# Shaping a minibinder against a Brevundimonas surface-adhesin E family protein

The binder covers a stretch of β-strands and their flanking loops on a surface-adhesin E family protein from Brevundimonas. This surface mixes aromatic and aliphatic side chains with serines and many acidic residues. All structures and binding outcomes described here come from computation, not measurement.

Target sequence: MLKSMFVGAAALMLSAGAAAAGEWEAIAISDNAVMAVDWQSMRINGSMRRINTALVAVEPEPGQFDWATSLLDVDCSRPRYRTIQSSFYFIDGSSASDDFIGDDSWTDINSGSLMEDMRSEVCAASAGKEGYFDDPQTFAINARRVMLEAQ

Starting 84-residue minibinder: MSEEEFREKFREALRAFKSFLENLDPGNPEFMEILEDQFGSLERLYLRGLQELGLPISPEEYEEFEELKEEYERKREEAKKKKK

Predicted complex (target, then binder):
Amino acid sequence: MLKSMFVGAAALMLSAGAAAAGEWEAIAISDNAVMAVDWQSMRINGSMRRINTALVAVEPEPGQFDWATSLLDVDCSRPRYRTIQSSFYFIDGSSASDDFIGDDSWTDINSGSLMEDMRSEVCAASAGKEGYFDDPQTFAINARRVMLEAQ
Amino acid sequence: MSEEEFREKFREALRAFKSFLENLDPGNPEFMEILEDQFGSLERLYLRGLQELGLPISPEEYEEFEELKEEYERKREEAKKKKK
């Protein structure tokens, strides 16, 4: 009885866990960019998965955005995604822009794209996956360093 | 969608798109893909406003939209040359 009430309170603490440290993992690579997902942010609703992603430019021109985050809906029943919101950053974590807010439109996922690789990993994952980085800025700095060294 | 709601959304979309357009490297195809999604959203909002509401925006906002569209098209062309 008391433990059941305490479990209810723990469920509320899990709802507040949206502020918990991230679990960022790189899951797709191209010549120009690295994409990661935050496993901590993933919410599953039937065949739909909502998840935060990050995209890091390997060699951006000076003065241009270095990395971005996007909150996506990923459809695991057909190859498409929808952007809920995106934010854009320079390497120091500052931004020159307001966030992009999506309009509920779906985008088809092209074969061979980073989005295809991301969808494959996200749709295969179970809840509670762990990542390697607490936040997307630290991921971005390390991903770029690794990519530049591997040239 | 109400006229007030449309105006708020359209101004927000214009500001976000302008800033991203000014700060995006057209040589990065993955970031260009995001820019194309943003423009698509902006253009769909514009068309909905026209079709449903008679486009309740100021002449200054209309001119800004057209200028941003032209700059977006220049960036797309630049991206094609770099992407090969």
């Amino acid at each position: 009885m008391l433990k059941s009430m305490f479990v209810g309170a723990a469920a509320l603490m899990l709802s507040a866990g949206a502020a918990a440290a991230g679990e960022w993992e790189a899951i797709a690579i191209s010549d120009n960019a690295v994409m990661a997902v935050d496993w901590q942010s993933m919410r599953i609703n039937g065949s739909m998965r909502r998840i935060n992603t990050a995209l890091v430019a390997v060699e951006p021109e000076p003065g241009q955005f270095d990395w971005a985050t996007s909150l996506l809906d990923v459809d695991c029943s057909r190859p498409r995604y929808r952007t809920i919101q995106s934010s854009f950053y320079f390497i120091d974590g500052s931004s020159a822009s307001d966030d992009f807010i999506g309009d509920d439109s779906w985008t088809d996922i092209n074969s061979g794209s980073l989005m295809e690789d991301m969808r494959s990993e996200v749709c295969a994952a179970s809840a509670g996956k762990e990542g390697y980085f607490d936040d997307p800025q630290t991921f971005a700095i390390n991903a770029r360093r690794v990519m530049l060294e591997a040239q | 969608m109400s006229e007030e709601e449309f105006r708020e959304k359209f101004r927000e979309a214009l500001r976000a798109f302008k800033s991203f357009l000014e700060n995006l490297d057209p040589g990065n195809p993955e970031f260009m893909e995001i820019l194309e999604d943003q423009f698509g959203s902006l253009e769909r909002l514009y068309l909905r406003g026209l079709q449903e509401l008679g486009l309740p925006i100021s002449p200054e906002e209309y001119e800004e939209f057209e200028e941003l569209k032209e700059e977006y098209e220049r960036k797309r062309e630049e991206a094609k040359k770099k992407k090969k």

Each variant is made from, and compared with, the parent, meaning the best design so far. Target residues are always labelled as such; all others belong to the binder.

## The binder's loop and its flanking helices

Variant 1 changes Arg15 to Ile, Phe31 to His and Arg44 to Gly, and is predicted to be severely damaging. In the parent, Arg15 in helix 1 and Arg44 in helix 2 form salt bridges with target Asp98 and Asp103, respectively, while loop residue Phe31 rests on target Leu55, Ala57 and Trp67. The variant has no reliable bound arrangement, perhaps because it gives up both charge pairing and hydrophobic contact.

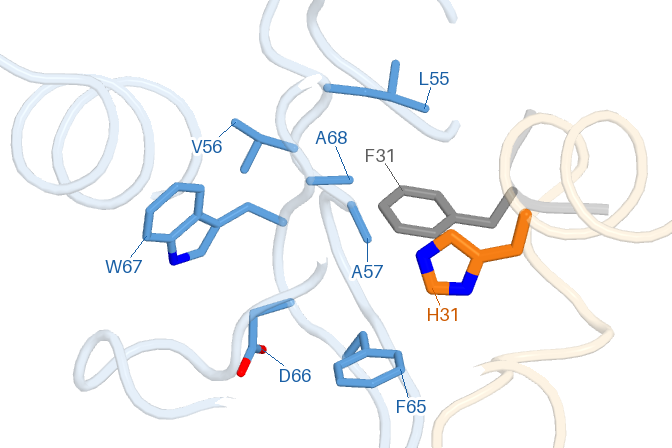
Phe31 to His, overlaid on the parent's pose near target Leu55, Ala57 and Trp67, with the old side chain gray, the new one orange and target residues blue. The close-ups each come from a single predicted structure, whose polar contacts are dashed; only those that persist from model to model count as bonds in the text.

Variant 2 takes Ser19 to Ile, Asp25 to Thr and Phe31 to Ile. Predicted binding is greatly reduced, and the binder's placement becomes uncertain. Isoleucine lacks the hydroxyl that Ser19 offers the backbone of target Ala96, and at position 31 it may fit less well than a flat ring. Asp25's contacts with target Glu61 and Gln64 could also suffer.

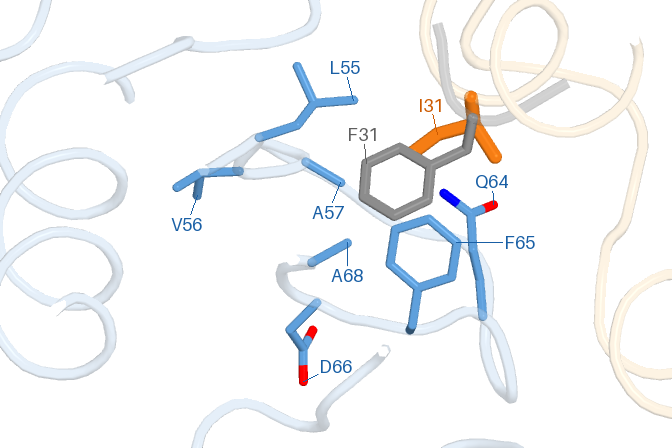
Phe31 to Ile beside target Leu55, Ala57 and Phe65.

Variant 3, Gln38 to His in helix 2, is predicted to be advantageous. Glutamine touches only target Phe100. Histidine keeps that contact, reaches target Thr83 and Phe88, and hydrogen-bonds to target Ser86. A polar ring plausibly suits this mix of aromatic and hydroxyl groups. This variant becomes the parent.

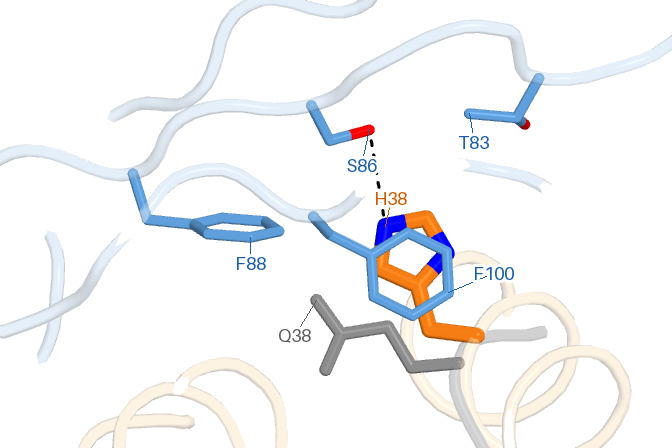
Gln38 to His among target Thr83, Ser86, Phe88 and Phe100.

## Around the target's phenylalanines and neighboring loops

With Phe20 to Tyr in helix 1, variant 4 shows sharply reduced predicted binding. Phe20 lies against target Phe65 and Phe88, and adding just a hydroxyl leaves no convincing complex. The site probably lacks either room or a hydrogen-bond partner for it.

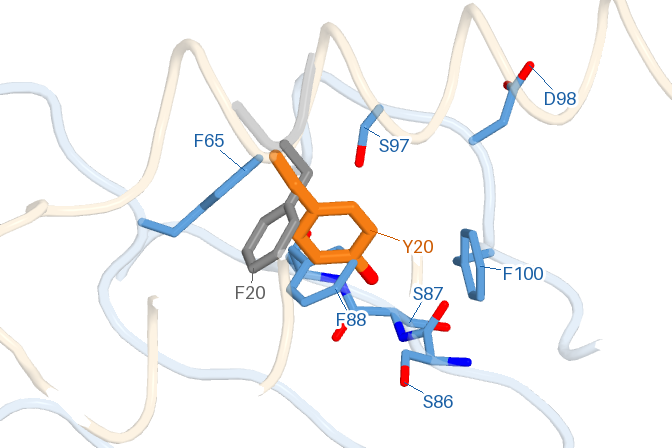
Phe20 to Tyr, overlaid on the parent's pose near target Phe65 and Phe88.

Variant 5 combines Asn28 to Thr, Phe31 to Glu and Ile34 to Gln, and is predicted to be highly damaging. In the parent, Asn28 hydrogen-bonds to the backbone of target Asn32, Phe31 covers target Leu55 and Ala57, and Ile34 meets target Phe88. No dependable pose emerges, possibly because polar groups now face those nonpolar surfaces.

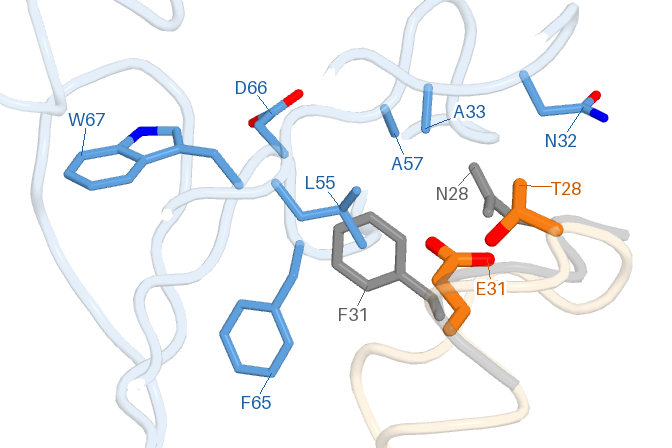
Phe31 to Glu and Asn28 to Thr, overlaid on the parent's pose near target Asn32, Leu55 and Ala57.

Variant 6, Glu22 to Arg in helix 1, is predicted to be tolerated, with binding essentially unchanged. Glutamate only grazes target Gln64, and arginine finds no lasting partner, which may be why reversing the charge matters so little. The parent keeps Glu22.

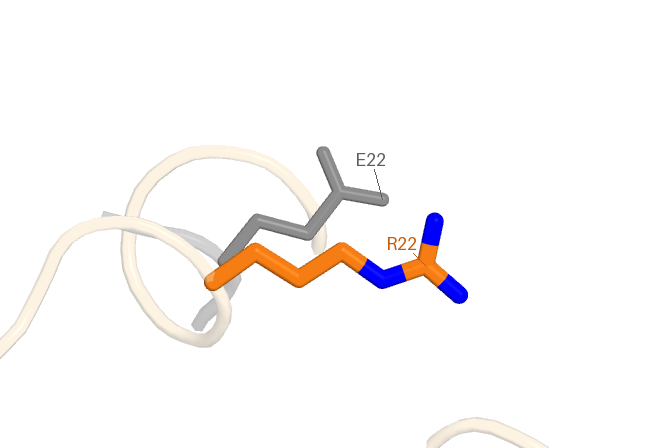
Glu22 to Arg, with no target residue near enough to draw.

Variant 7 changes Ala16 to Leu, Ser19 to Asp and Glu30 to Val. Predicted binding is much reduced, with no trustworthy placement. Leucine may crowd target Asp98 and Phe100, which Ala16 touches, while Asp19 would bring negative charge toward that acidic loop. Valine also cannot reproduce Glu30's hydrogen bond to target Ser30.

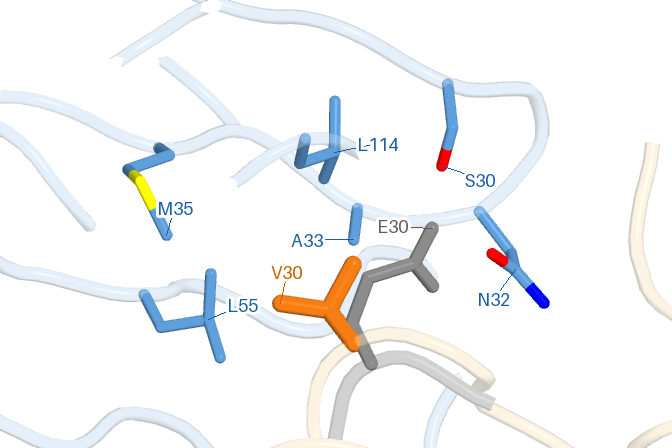
Glu30 to Val near target Ser30, Ala33, Leu55 and Leu114.

In variant 8, Phe20 to Lys, Leu24 to Ile and Lys84 to Gln are together predicted to be severely damaging. The parent's Leu24 hydrogen-bonds through its backbone to target Gln64, and its terminal Lys84 touches target Asn32. The complex is too uncertain to show what becomes of these contacts, but a charged Lys20 facing target Phe65 and Phe88 is a likely problem.

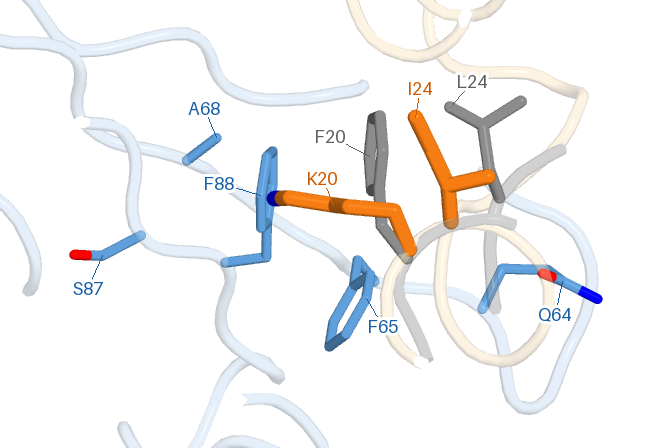
Phe20 to Lys and Leu24 to Ile, overlaid on the parent's pose near target Gln64, Phe65 and Phe88.

Variant 9 takes Ser19 to Gln, Asn23 to His and Asn28 to Met, and predicted binding is improved. Position 19 shifts its hydrogen bonding from the backbone of target Ala96 and Ser97 to that of target Asp98. At the end of helix 1, His23 preserves the backbone pairing with target Phe65, adds contact with target Phe90 and Ala96, and hydrogen-bonds to the latter's backbone. Met28 trades a hydrogen bond for packing across target Asn32, Ala57, Glu59 and Pro60.

Nearby, Leu24 gains contact with target Phe65, and Glu30 leaves target Leu55 while gaining a hydrogen bond to target Asn32. Pro29 and Phe31 lose their packing against target Asn32 and Trp67, respectively. Broader coverage probably explains the gain, although no single change can be credited. All three join His38 in the new parent.

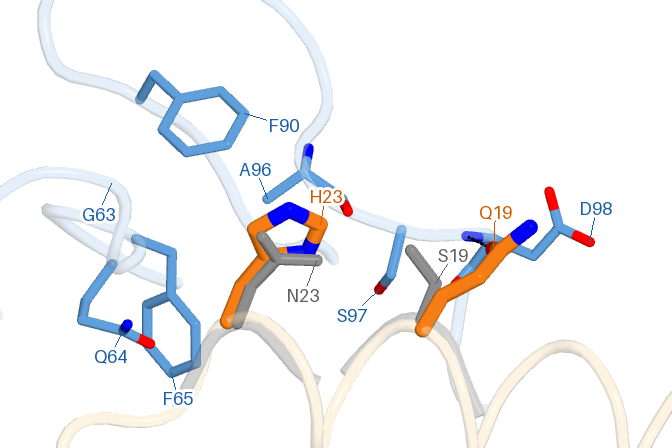
Asn23 to His and Ser19 to Gln near target Phe65, Phe90, Ala96 and Asp98.

Variant 10, Phe20 to Glu, is predicted to be strongly damaging. Replacing the ring against target Phe65 and Phe88 with a carboxylate leaves no credible pose. Together with the tyrosine and lysine variants, this suggests that the site accommodates polar groups poorly.

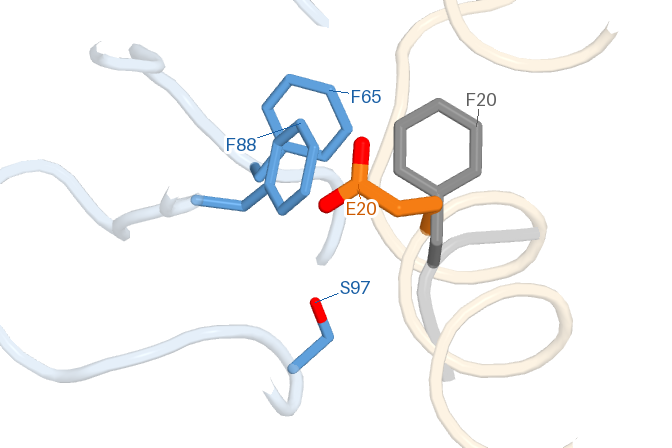
Phe20 to Glu, overlaid on the parent's pose near target Phe65, Phe88 and Ser97.

## The polar rim and adjoining surface

Variant 11 changes Leu24 to Ala, Asp25 to Phe and Lys84 to Tyr, and predicted binding is reduced. Ala24 loses leucine's contacts with target Gln64 and Phe65, and Tyr84 gives up the contact Lys84 now makes with target Asp31. Phe25 lies along target Glu61, Gly63 and Gln64, removing the like-charge pairing with that glutamate but also the hydrogen bond to its backbone. The losses apparently outweigh any electrostatic relief.

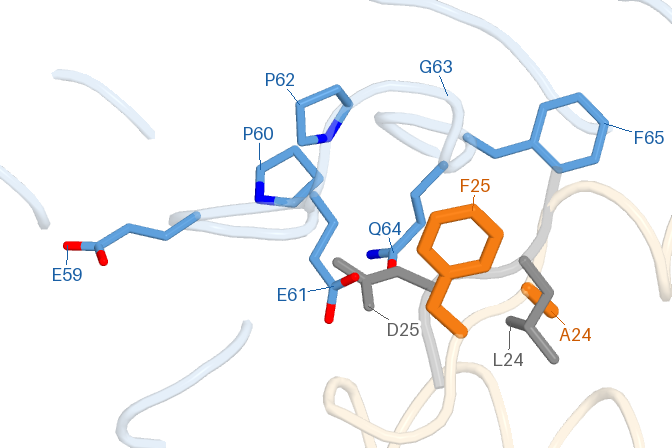
Asp25 to Phe and Leu24 to Ala beside target Glu61, Gly63, Gln64 and Phe65.

Variant 12 combines Gln19 to Met, Glu33 to Leu and Arg44 to Gln. Predicted binding is greatly reduced, and the binder sits differently. Met19 loses glutamine's hold on target Ser97 and Asp98, while position 33, previously marginal, makes no stable contact. Gln44 meets target Ser86 and Phe100 instead of target Asp103 and Ser105. Losing polar anchors on both helices may allow the rearrangement.

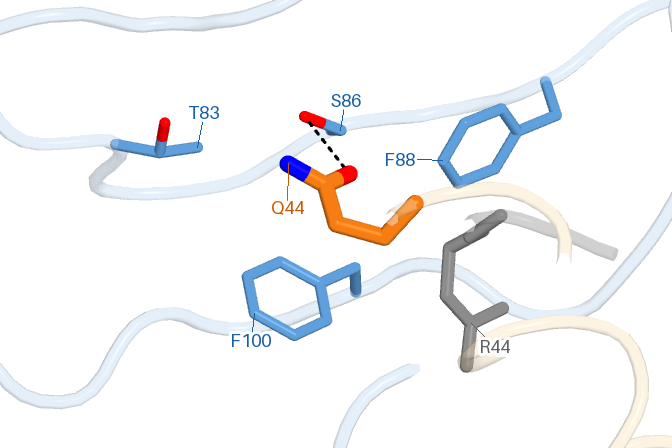
Arg44 to Gln near target Ser86 and Phe100, with the parent overlaid on the new pose.

Glu30 to Arg, variant 13, is predicted to be highly damaging. From the binder's loop, Glu30 hydrogen-bonds to target Ser30 and Asn32 and nestles against target Ala33 and Leu114. Arginine is longer and donates hydrogen bonds where glutamate accepts them, which could explain why no well-defined complex results. Even an acidic target need not favor positive charge everywhere.

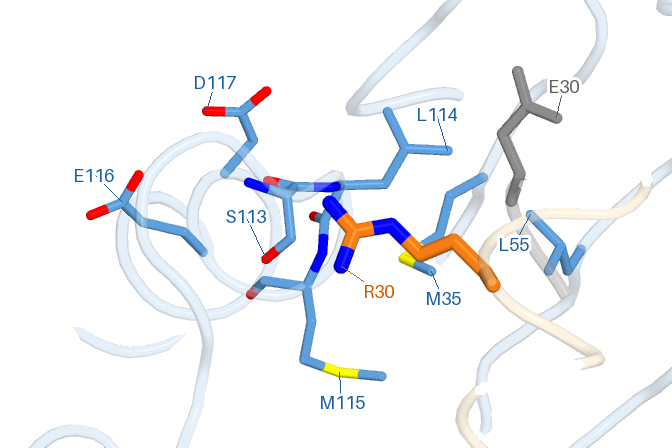
Glu30 to Arg, overlaid on the parent's pose near target Leu55, Leu114 and Asp117.

Variant 14 takes Asp25 to Val, Glu30 to Phe and Ser41 to Leu, and predicted binding is sharply reduced. The new side chains cannot supply the hydrogen bonds from Asp25 to target Glu61 or from Glu30 to target Ser30 and Asn32. Leucine may also crowd target Phe100, which Ser41 touches, though the variant cannot be placed reliably.

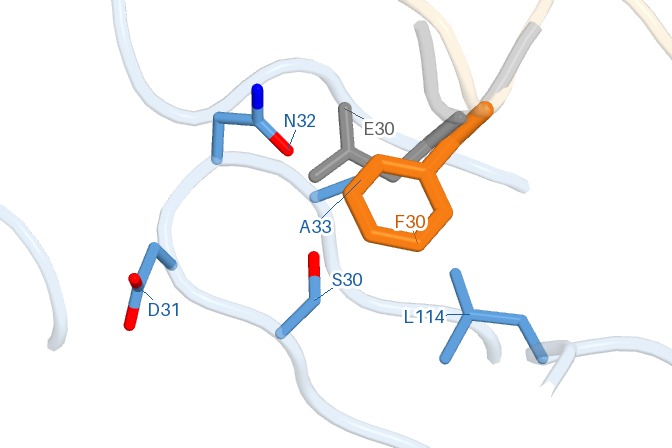
Glu30 to Phe near target Ser30, Asn32 and Leu114.

Variant 15, with His23 to Ile, Glu30 to Thr and Asp37 to Phe, is predicted to be severely damaging. Its binding mode is unresolved. Isoleucine may not match histidine's fit against target Phe65, Phe90 and Ala96, and threonine may fall short of Glu30's partners. In helix 2, phenylalanine cannot replace Asp37's hydrogen bond to target Thr83.

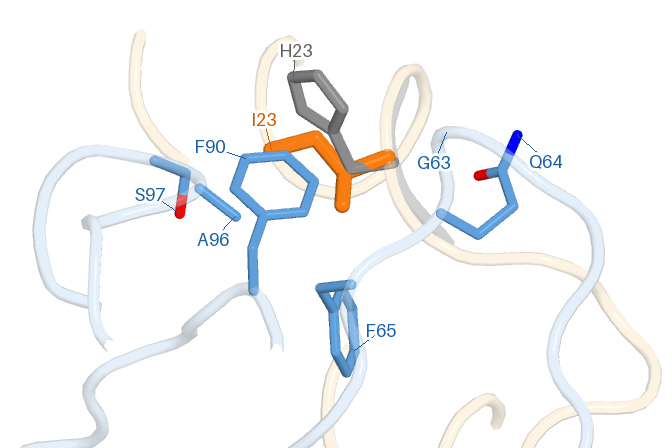
His23 to Ile, overlaid on the parent's pose near target Phe65, Phe90 and Ala96.

## Along the helix faces and connecting loop

Variant 16 changes Gln19 to Asn, Glu22 to Asp and Pro29 to Phe. Predicted binding is much reduced, and the binder shifts. The shorter Asn19 bonds to the backbone of target Ala96 rather than target Asp98, which also loses its salt bridge with Arg15 and its contact with Ala16. Positions 22 and 29 hardly engage the target before or after, though removing proline might loosen the loop.

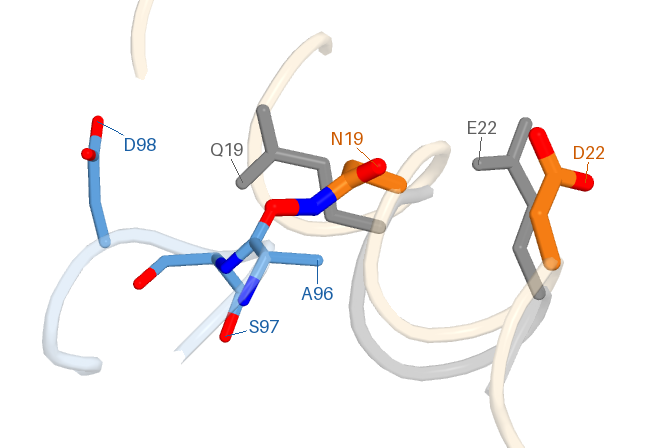
Gln19 to Asn and Glu22 to Asp, with target Ala96, Ser97 and Asp98.

In variant 17, Ala16 to Thr, Phe20 to Leu and Arg44 to Ile are predicted to be strongly damaging. No clear pose remains. Threonine adds bulk beside target Asp98, leucine may cover target Phe65 and Phe88 less well than a ring, and isoleucine cannot pair with target Asp103 or Ser105. Any of these could contribute.

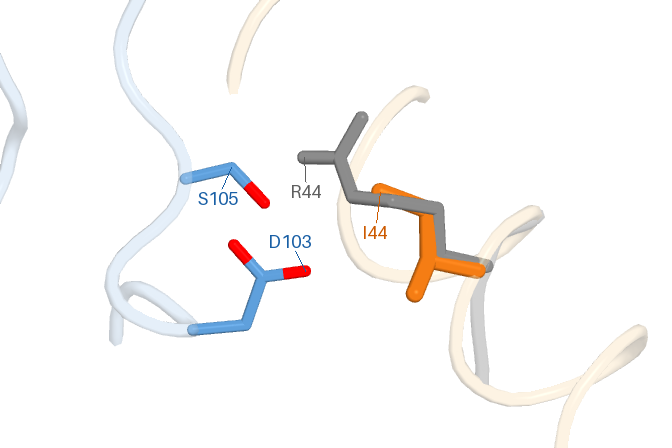
Arg44 to Ile, overlaid on the parent's pose near target Asp103 and Ser105.

Variant 18 combines Leu24 to Gln, Ile34 to Val and Arg44 to Lys, and predicted binding is greatly reduced. Gln24 keeps the contacts with target Gln64 and Phe65, and Val34 still meets target Phe88. Lys44 touches target Ser105 but loses the hydrogen bond there and the salt bridge to target Asp103, while His23 loses packing against target Ala96. Arginine's geometry may matter, but Asp37 and Ser41 gain hydrogen bonds, so the contacts do not fully explain so large a drop.

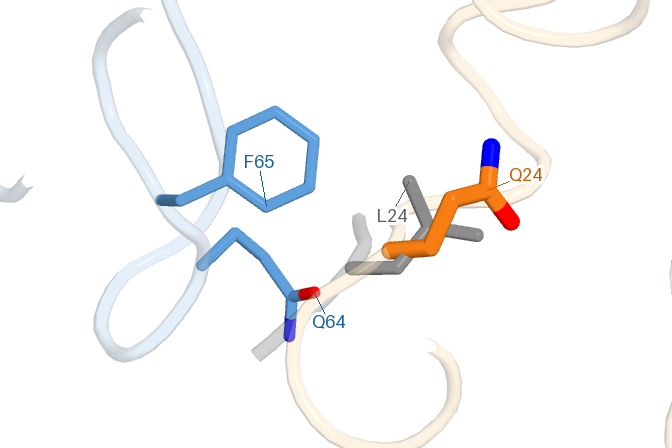
Leu24 to Gln beside target Gln64 and Phe65.

Variant 19 takes Glu30 to Asp, Phe31 to His and Glu33 to Asp, and is predicted to be highly damaging. The binder finds no secure position. Asp30 keeps the charge but may not reach target Ser30 and Asn32, while His31 brings polarity to the surface of target Leu55, Ala57 and Phe65. The parent's Glu33 only brushes target Tyr81, Asn110 and Ser113.

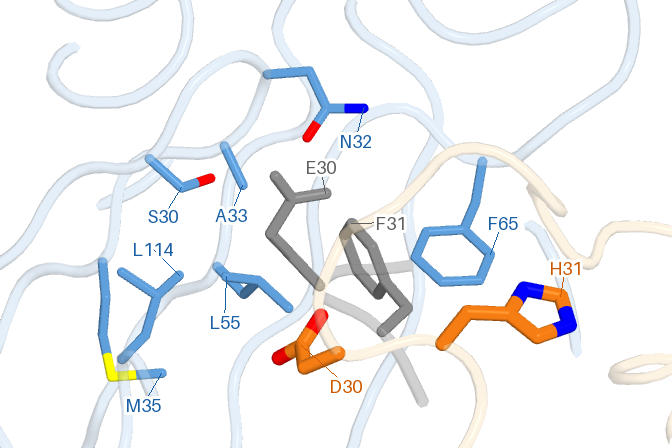
Glu30 to Asp and Phe31 to His near target Ser30, Asn32, Leu55 and Phe65.

## The whole interface

The best design is variant 9, carrying Ser19 to Gln, Asn23 to His, Asn28 to Met and Gln38 to His. Its predicted binding is greatly improved over the start, and its interface is modelled with confidence.

Final sequence: MSEEEFREKFREALRAFKQFLEHLDPGMPEFMEILEDHFGSLERLYLRGLQELGLPISPEEYEEFEELKEEYERKREEAKKKKK

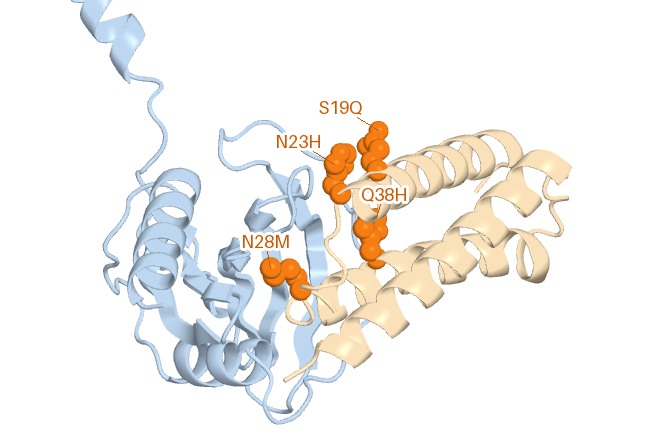
The final complex, with the target pale blue, the binder pale orange and side chains that differ from the start as orange spheres.

The predictions favor a nonpolar center, with Phe20 against target Phe65 and Phe88, Phe31 on target Leu55, Ala57 and Phe65, and Ile34 on target Phe88. Beside it, histidine is preferred to glutamine at position 38, where it retains contact with target Phe88 and Phe100 in the final design, though not the hydrogen bond to target Ser86. Gln19, His23 and Met28 are favored as a set that extends coverage over the target's loops.

Around the edge, the predictions favor specific polar partners: Glu30 for target Ser30 and Asn32, Arg15 for target Asp98, and Arg44 for target Asp103 and Ser105. The evidence is clearest at positions 20, 30 and 38, where changes are isolated; the other preferences are inferred from combinations. On that basis, avoid polar or charged groups at position 20 and arginine at position 30, and be wary of shortening Glu30, replacing Phe31 or giving up either salt-bridging arginine.